# Reviewing a two-helix minibinder against NusG

The site on the transcription termination/antitermination protein NusG from Treponema pallidum posed a problem of mixed chemistry. A binder had to cover hydrophobic loop residues, including several phenylalanines, while accommodating the charged side chains around them. All structures and binding outcomes here were computed, not measured.

Target sequence: MAKEWYILHTFSGREARVERAVRMLVEHARIPTNVIFDIKIPEELLTEVKDGKKRVVRRKFFPGYLLVEMDLPEVDWRIVCNEVRRIPGVSGFLGSSGNAKPQAVSADEARRILQKAGEIKGDRTPRIAQTFLVGQQVRIVEGPFATFSGEVEEVMSERNKVRVAVTIFGRATPVELELVQVEAL

Starting binder: SALDEYLLFAAMLAYVFQYIRGIFERLYNAAKGSGDEARAEEVADEAADFTLYVNRLMNEQYAKYRRSLQ

Predicted structure:
Amino acid sequence: MAKEWYILHTFSGREARVERAVRMLVEHARIPTNVIFDIKIPEELLTEVKDGKKRVVRRKFFPGYLLVEMDLPEVDWRIVCNEVRRIPGVSGFLGSSGNAKPQAVSADEARRILQKAGEIKGDRTPRIAQTFLVGQQVRIVEGPFATFSGEVEEVMSERNKVRVAVTIFGRATPVELELVQVEAL
Amino acid sequence: SALDEYLLFAAMLAYVFQYIRGIFERLYNAAKGSGDEARAEEVADEAADFTLYVNRLMNEQYAKYRRSLQ
Repeated sequence: MAKEWYILHTFSGREARVERAVRMLVEHARIPTNVIFDIKIPEELLTEVKDGKKRVVRRKFFPGYLLVEMDLPEVDWRIVCNEVRRIPGVSGFLGSSGNAKPQAVSADEARRILQKAGEIKGDRTPRIAQTFLVGQQVRIVEGPFATFSGEVEEVMSERNKVRVAVTIFGRATPVELELVQVEAL
Repeated sequence: SALDEYLLFAAMLAYVFQYIRGIFERLYNAAKGSGDEARAEEVADEAADFTLYVNRLMNEQYAKYRRSLQ
């Protein structure tokens, strides 16, 4: 068994309460030991000046979502997940309907994102990537939009970026991508 | 490490995007199936806004990570 990250869905505004409740389950041994290792709210802290006073403001990237690091046991995962689901404000885990075992953030998804890390890791010079033309049809092969296809609207070679119009429900939505995230059809 | 944080965020964002897009798809298909074109357009607009938001978040976090290498 290995530690993996799971996504917990909460009612908006309940993230901090749910975080504290999960930590309390661990601290008070309400679940087996060595199952829950960390919990994170995807947010950043900003300093804001309001009415002449400095204060810290939390910006949540995804209201209603938390990351939980767990090593779910093959047999007893139901006990752990049920205790988490009973926390007031929790609506469930992503990738799970009802009482099903939650789906971890997959290694395949992490690997697709790591393709970009070949550029990030170790300070290497960006590859000379293939060129694209405005109007060219392309497939997105990496990132949250992987498997979508679209038409190139703009090539920003200086920044190693390309803007691709992706059709979602009949609506063309222009997304900016790294050149390495795209391949010609 | 900064790389590990970026990769975790990126994986989470990809997963959440696919989950929420699935919700929009179900709502869109239901509206189309009932002939409610106005509702279908609302869903498509919201899905486009969400897609653009996800794209901005991913690009912001990539840029933040790149700066951390300097």

Each design was compared with the template, the best design up to that point. Mutations always refer to the binder, and the residues they contact belong to NusG.

## 1. Y15S and R21V

In the binder's first helix, Y15 lay against target I7, and R21 against F148. Mutating both left predicted affinity about the same. S15 hydrogen-bonded to E44 and K116 and V21 met F169, but the binder shifted and lost packing at F61, F62 and P144. Gains and losses may have cancelled.

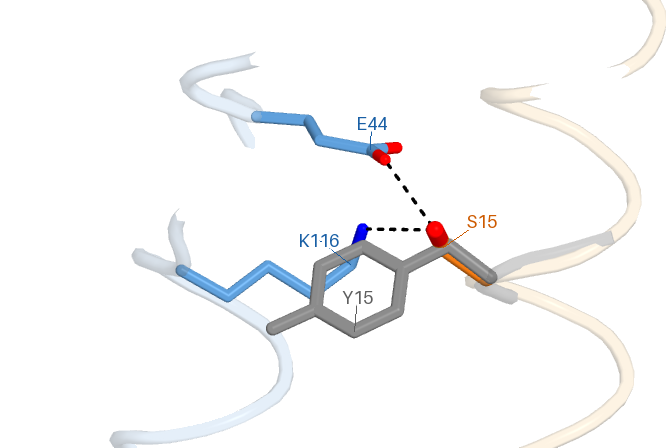
Y15S with target E44 and K116, old binder overlaid on the new pose (old side chain gray, new orange, target residues blue). The close-ups each come from a single predicted structure, whose polar contacts are dashed; the description keeps to bonds found in a majority of the models.

## 2. A10F and F50M

A10 in helix 1 had no steady partner, while F50 in helix 2 touched target F62. The design scored below the template. It could not be placed reliably on NusG, so no contacts explained the result.

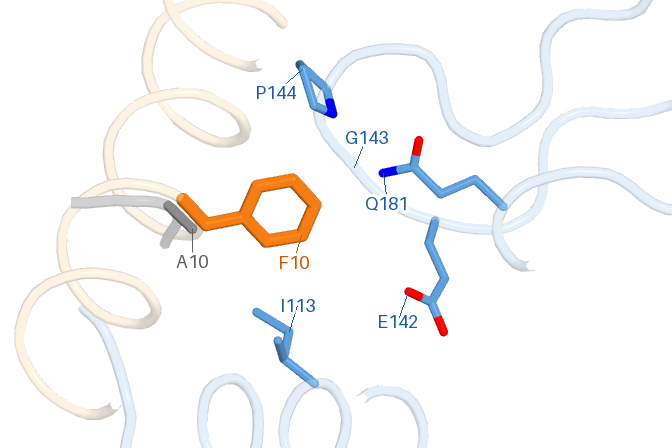
A10F with target I113, E142, P144 and Q181.

## 3. L7W, V16Y and A47Y

Large aromatics replaced L7, V16 and A47, which had touched target I113, F62 and F169, respectively. The calculation disfavored the combination. The binding geometry was uncertain, leaving crowding as only a possible cause.

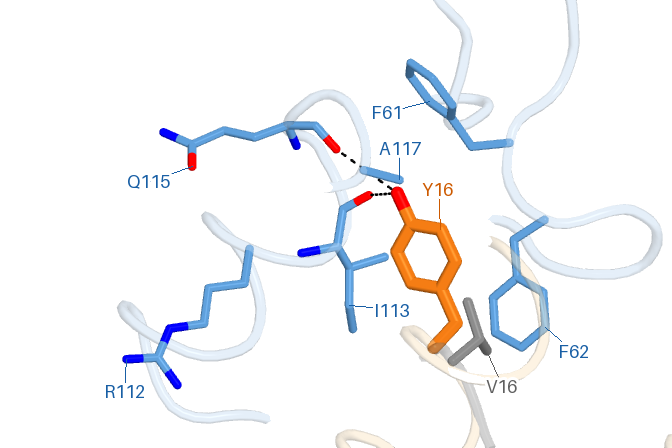
V16Y with target F61, F62 and I113, old binder overlaid on the new pose.

## 4. M12L and Q18L

M12 rested against target P42 and L67, while Q18 grazed P144, A146 and F148. Predicted affinity was probably lower with the two leucines. The binder shifted, moving L12 to E44, F61, K116 and A117 and leaving L18 without a steady partner. Branched leucine may have fitted the original patch less well than flexible methionine.

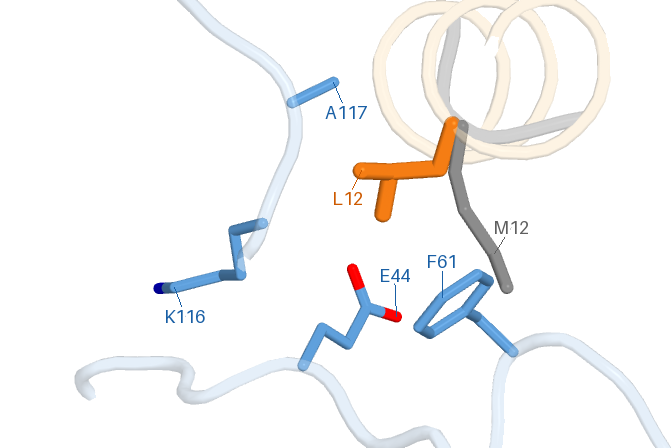
M12L with target E44, F61, K116 and A117, old binder overlaid on the new pose.

## 5. Q18R and E41K

Q18 lightly touched the surface around target P144, and E41 in helix 2 formed a salt bridge with R171. The design scored about level with the template. R18 paired with E109, whereas K41 found no steady contact, so one salt bridge may simply have replaced another.

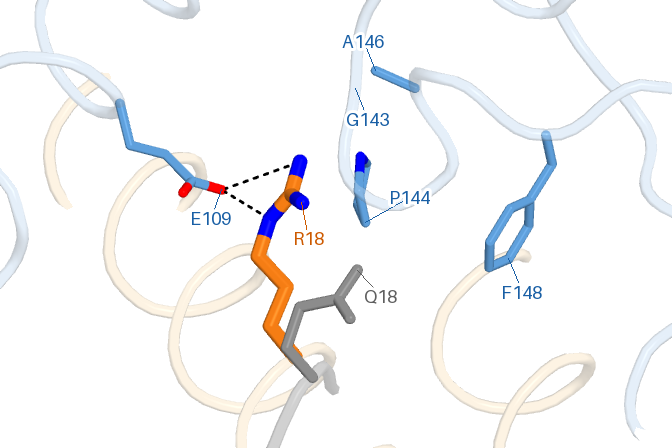
Q18R with target E109, P144 and F148.

## 6. F17Y, Y19H and R21F

Along helix 1, F17 contacted target P144, P144's neighbor F145, and F148; Y19 touched L94, and R21 touched F148. Predicted affinity was far higher, and this design became the template.

In a shifted pose, Y17 kept P144 and F145, H19 kept L94, and F21 spanned F148, I168 and F169. A phenyl ring plausibly suited that hydrophobic cluster better than a charged arginine, although no mutation was tested alone.

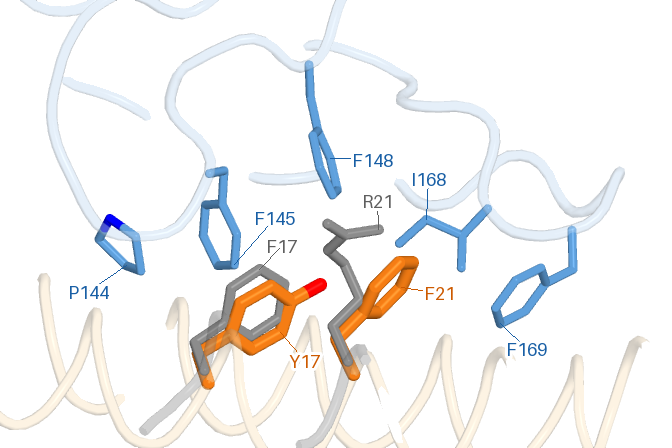
F17Y and R21F with target P144, F145, F148, I168 and F169.

## 7. L8F and E41Q

L8 sat against target W5 and L67, and E41 still paired with R171. The modelled interaction was essentially unchanged. F8 touched only W5 and Q41 merely brushed R171, suggesting that this salt bridge was dispensable.

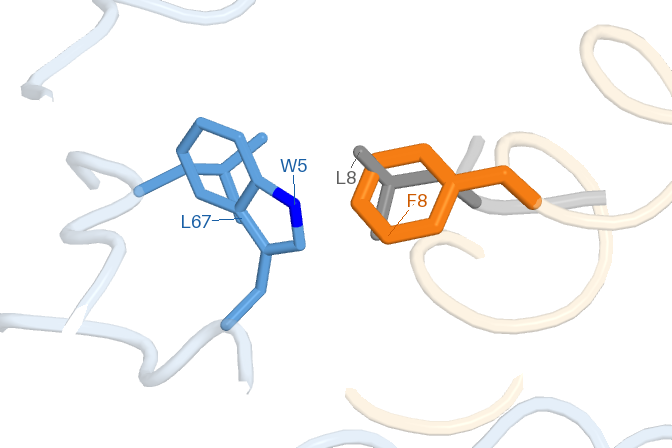
L8F with target W5 and L67.

## 8. Q18R and E41A

In this template, Q18 hydrogen-bonded to the backbone of target P144, while E41 held its salt bridge to R171. The calculation strongly favored the pair, and both mutations were carried forward.

R18 formed a salt bridge with E109 and a hydrogen bond to the G143 backbone, while A41 made a backbone hydrogen bond to R171. Arginine's reach probably let it link two parts of the site. Since Q18R brought no net gain in design 5, any benefit apparently depended on the newer template or the residue at position 41.

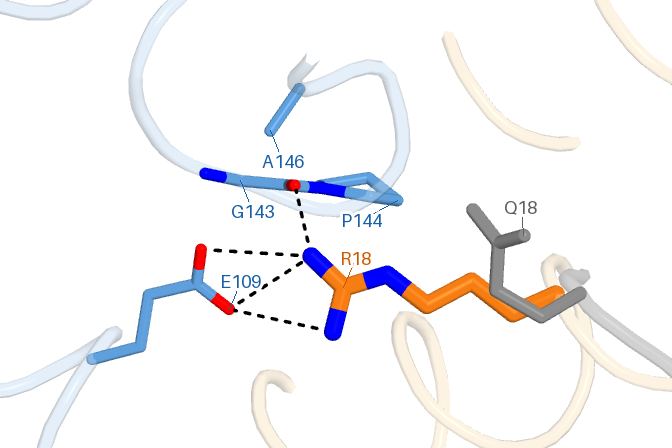
Q18R with target E109, G143 and P144.

## 9. R18I, F21L and Y28I

R18 linked target E109 and G143, F21 covered F148, I168 and F169, and Y28 leaned on F169. With aliphatic replacements, the modelled interaction got far weaker. I18 touched F148 but made neither polar link, L21 lost I168, and I28 kept F169. The losses at positions 18 and 21 were the likeliest causes.

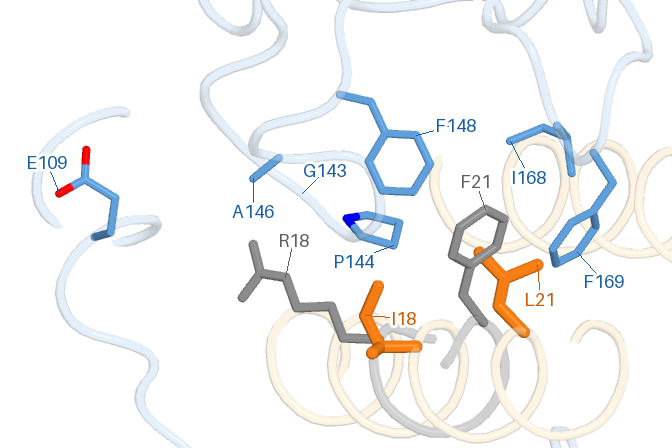
F21L and R18I with target E109, G143, F148, I168 and F169.

## 10. R18N and R66A

Both arginines formed salt bridges, R18 with target E109 and R66, late in helix 2, with E119. Predicted affinity was lower without them. N18 only grazed P144 and A66 had no steady partner. Charge pairing probably mattered, though the two losses could not be separated.

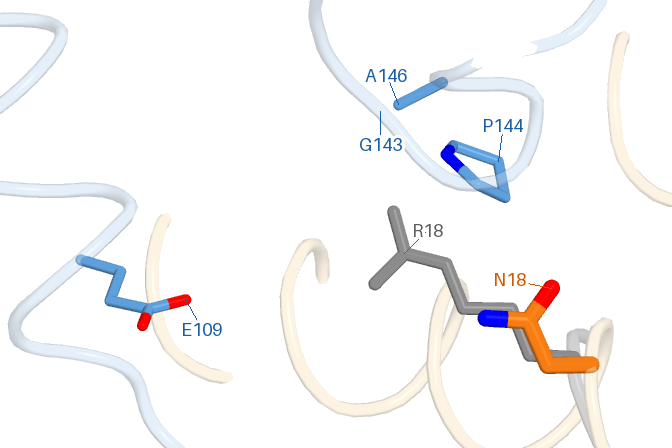
R18N with target E109, G143 and P144.

## 11. Y15Q and I20E

Y15 contacted target I7, Q103 and V105, and I20 lay against target Y65. The calculation showed no clear preference, and the template stayed. Q15 retained only I7, while E20 kept its partner and added a hydrogen bond to it, perhaps offsetting the lost packing.

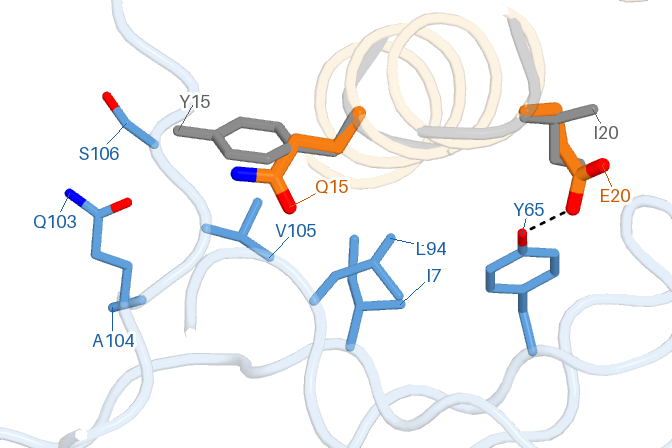
Y15Q and I20E with target I7, Y65, Q103 and V105.

## 12. A47M and N55S

In helix 2, A47 touched target F169, while N55 contacted F145, V175 and E176 and hydrogen-bonded to the E176 backbone. Predicted affinity hardly moved. M47 stayed on F169, and S55 preserved the hydrogen bond and most of the packing, which probably explained the tolerance.

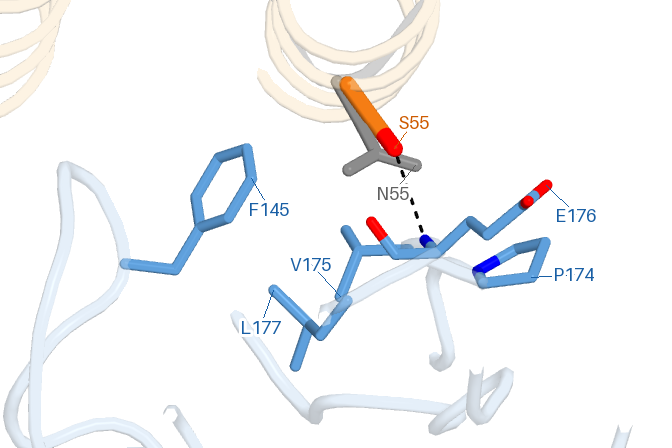
N55S with target F145, V175 and E176.

## 13. L7Y, M12V and V16G

L7 met target A110 and R111. M12 and V16 shared target I7, F62 and Y65, with M12 also reaching P42 and L67. The modelled interaction got weaker. The binder shifted, leaving Y7 with glancing contacts, V12 on R59 and G16 scarcely reaching F62. Shrinking two side chains likely undermined this hydrophobic patch, and glycine may also have loosened the helix.

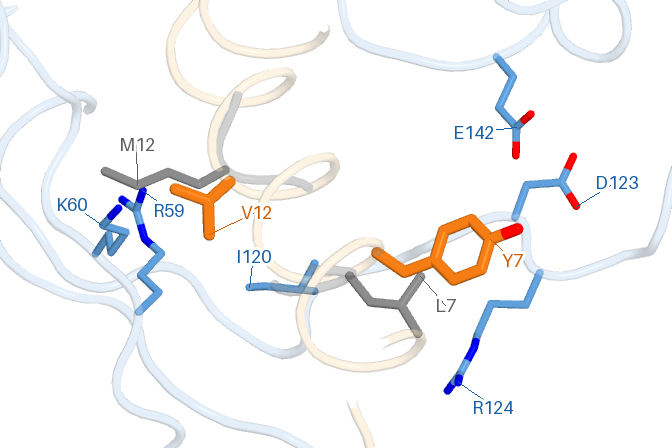
M12V and L7Y with target R59, D123, R124 and E142, old binder overlaid on the new pose.

## 14. A11G and I20E

A11 rested on target A107, and I20 on target Y65. The design scored above the template and replaced it.

G11 skimmed V105 and S106, E20 hydrogen-bonded to target Y65, and binder Y15 gained hydrogen bonds to the L94 and G95 backbone. Removing a methyl group may have let the helix settle differently. I20E had brought no net gain alongside Y15Q, so the benefit could have required G11, the retained tyrosine, or both.

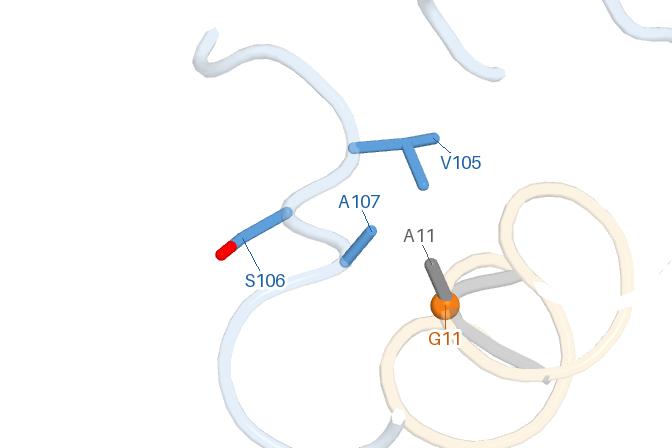
A11G with target V105, S106 and A107.

## 15. A14T and Y15M

A14 touched target P144, while Y15 lay among I7, L94, Q103 and V105 and hydrogen-bonded to nearby backbone. Predicted affinity was similar, and neither mutation was kept. T14 and M15 retained the same packing partners, suggesting that the tyrosine's hydrogen bonds were not essential.

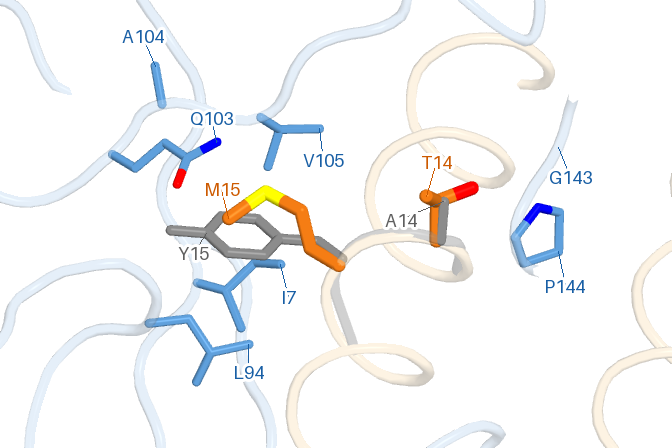
Y15M and A14T with target I7, L94, Q103, V105 and P144.

## 16. Y17F and F24H

Y17 contacted target P144, F145 and F148, and F24 lay against F169. The design scored about even with the template and was not adopted. Both new rings kept those partners, so ring packing seemed to matter more than the hydroxyl at position 17.

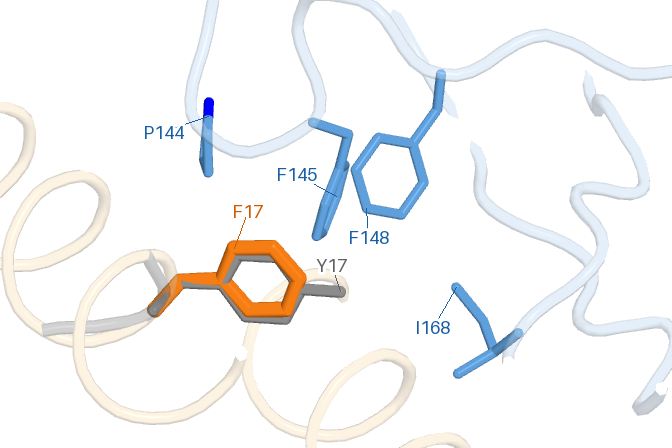
Y17F with target P144, F145, F148 and I168.

## What NusG wants from a binder

Design 14 was the best overall, with predicted affinity far higher than the start and a confidently modelled interface. It carried A11G, F17Y, Q18R, Y19H, I20E, R21F and E41A.

Final binder: SALDEYLLFAGMLAYVYRHEFGIFERLYNAAKGSGDEARAAEVADEAADFTLYVNRLMNEQYAKYRRSLQ

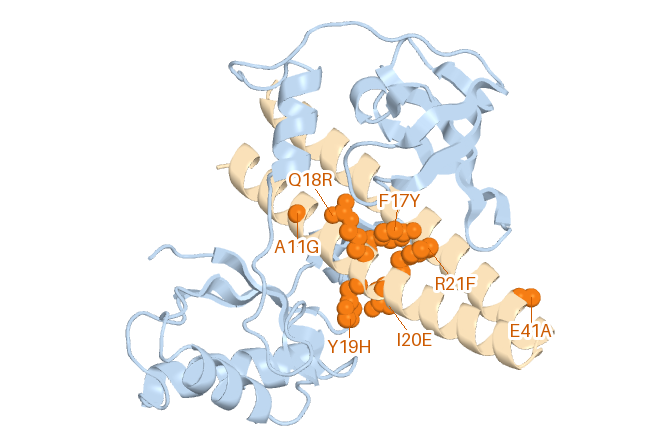
The final complex, with NusG pale blue, the binder pale orange and side chains that differ from the start as orange spheres.

The predictions favored phenylalanine at binder position 21, against target F148, I168 and F169, and arginine at 18, reaching E109 and the G143 backbone. They also favored keeping binder M12 and V16 on the hydrophobic surface around target F62, and combining G11 with E20. Either tyrosine or phenylalanine served at 17. In helix 2, the best design retained F50 on target F62, a hydrogen bond from position 55 to the E176 backbone, and R66 paired with E119. Binder positions 15 and 41 accepted varied side chains.

The calculation disfavored designs that replaced R18 with shorter neutral residues, shrank positions 12 and 16, or added aromatic bulk at 10 or across 7, 16 and 47. Because every design combined mutations, these preferences are firmer for the combinations than for any single residue.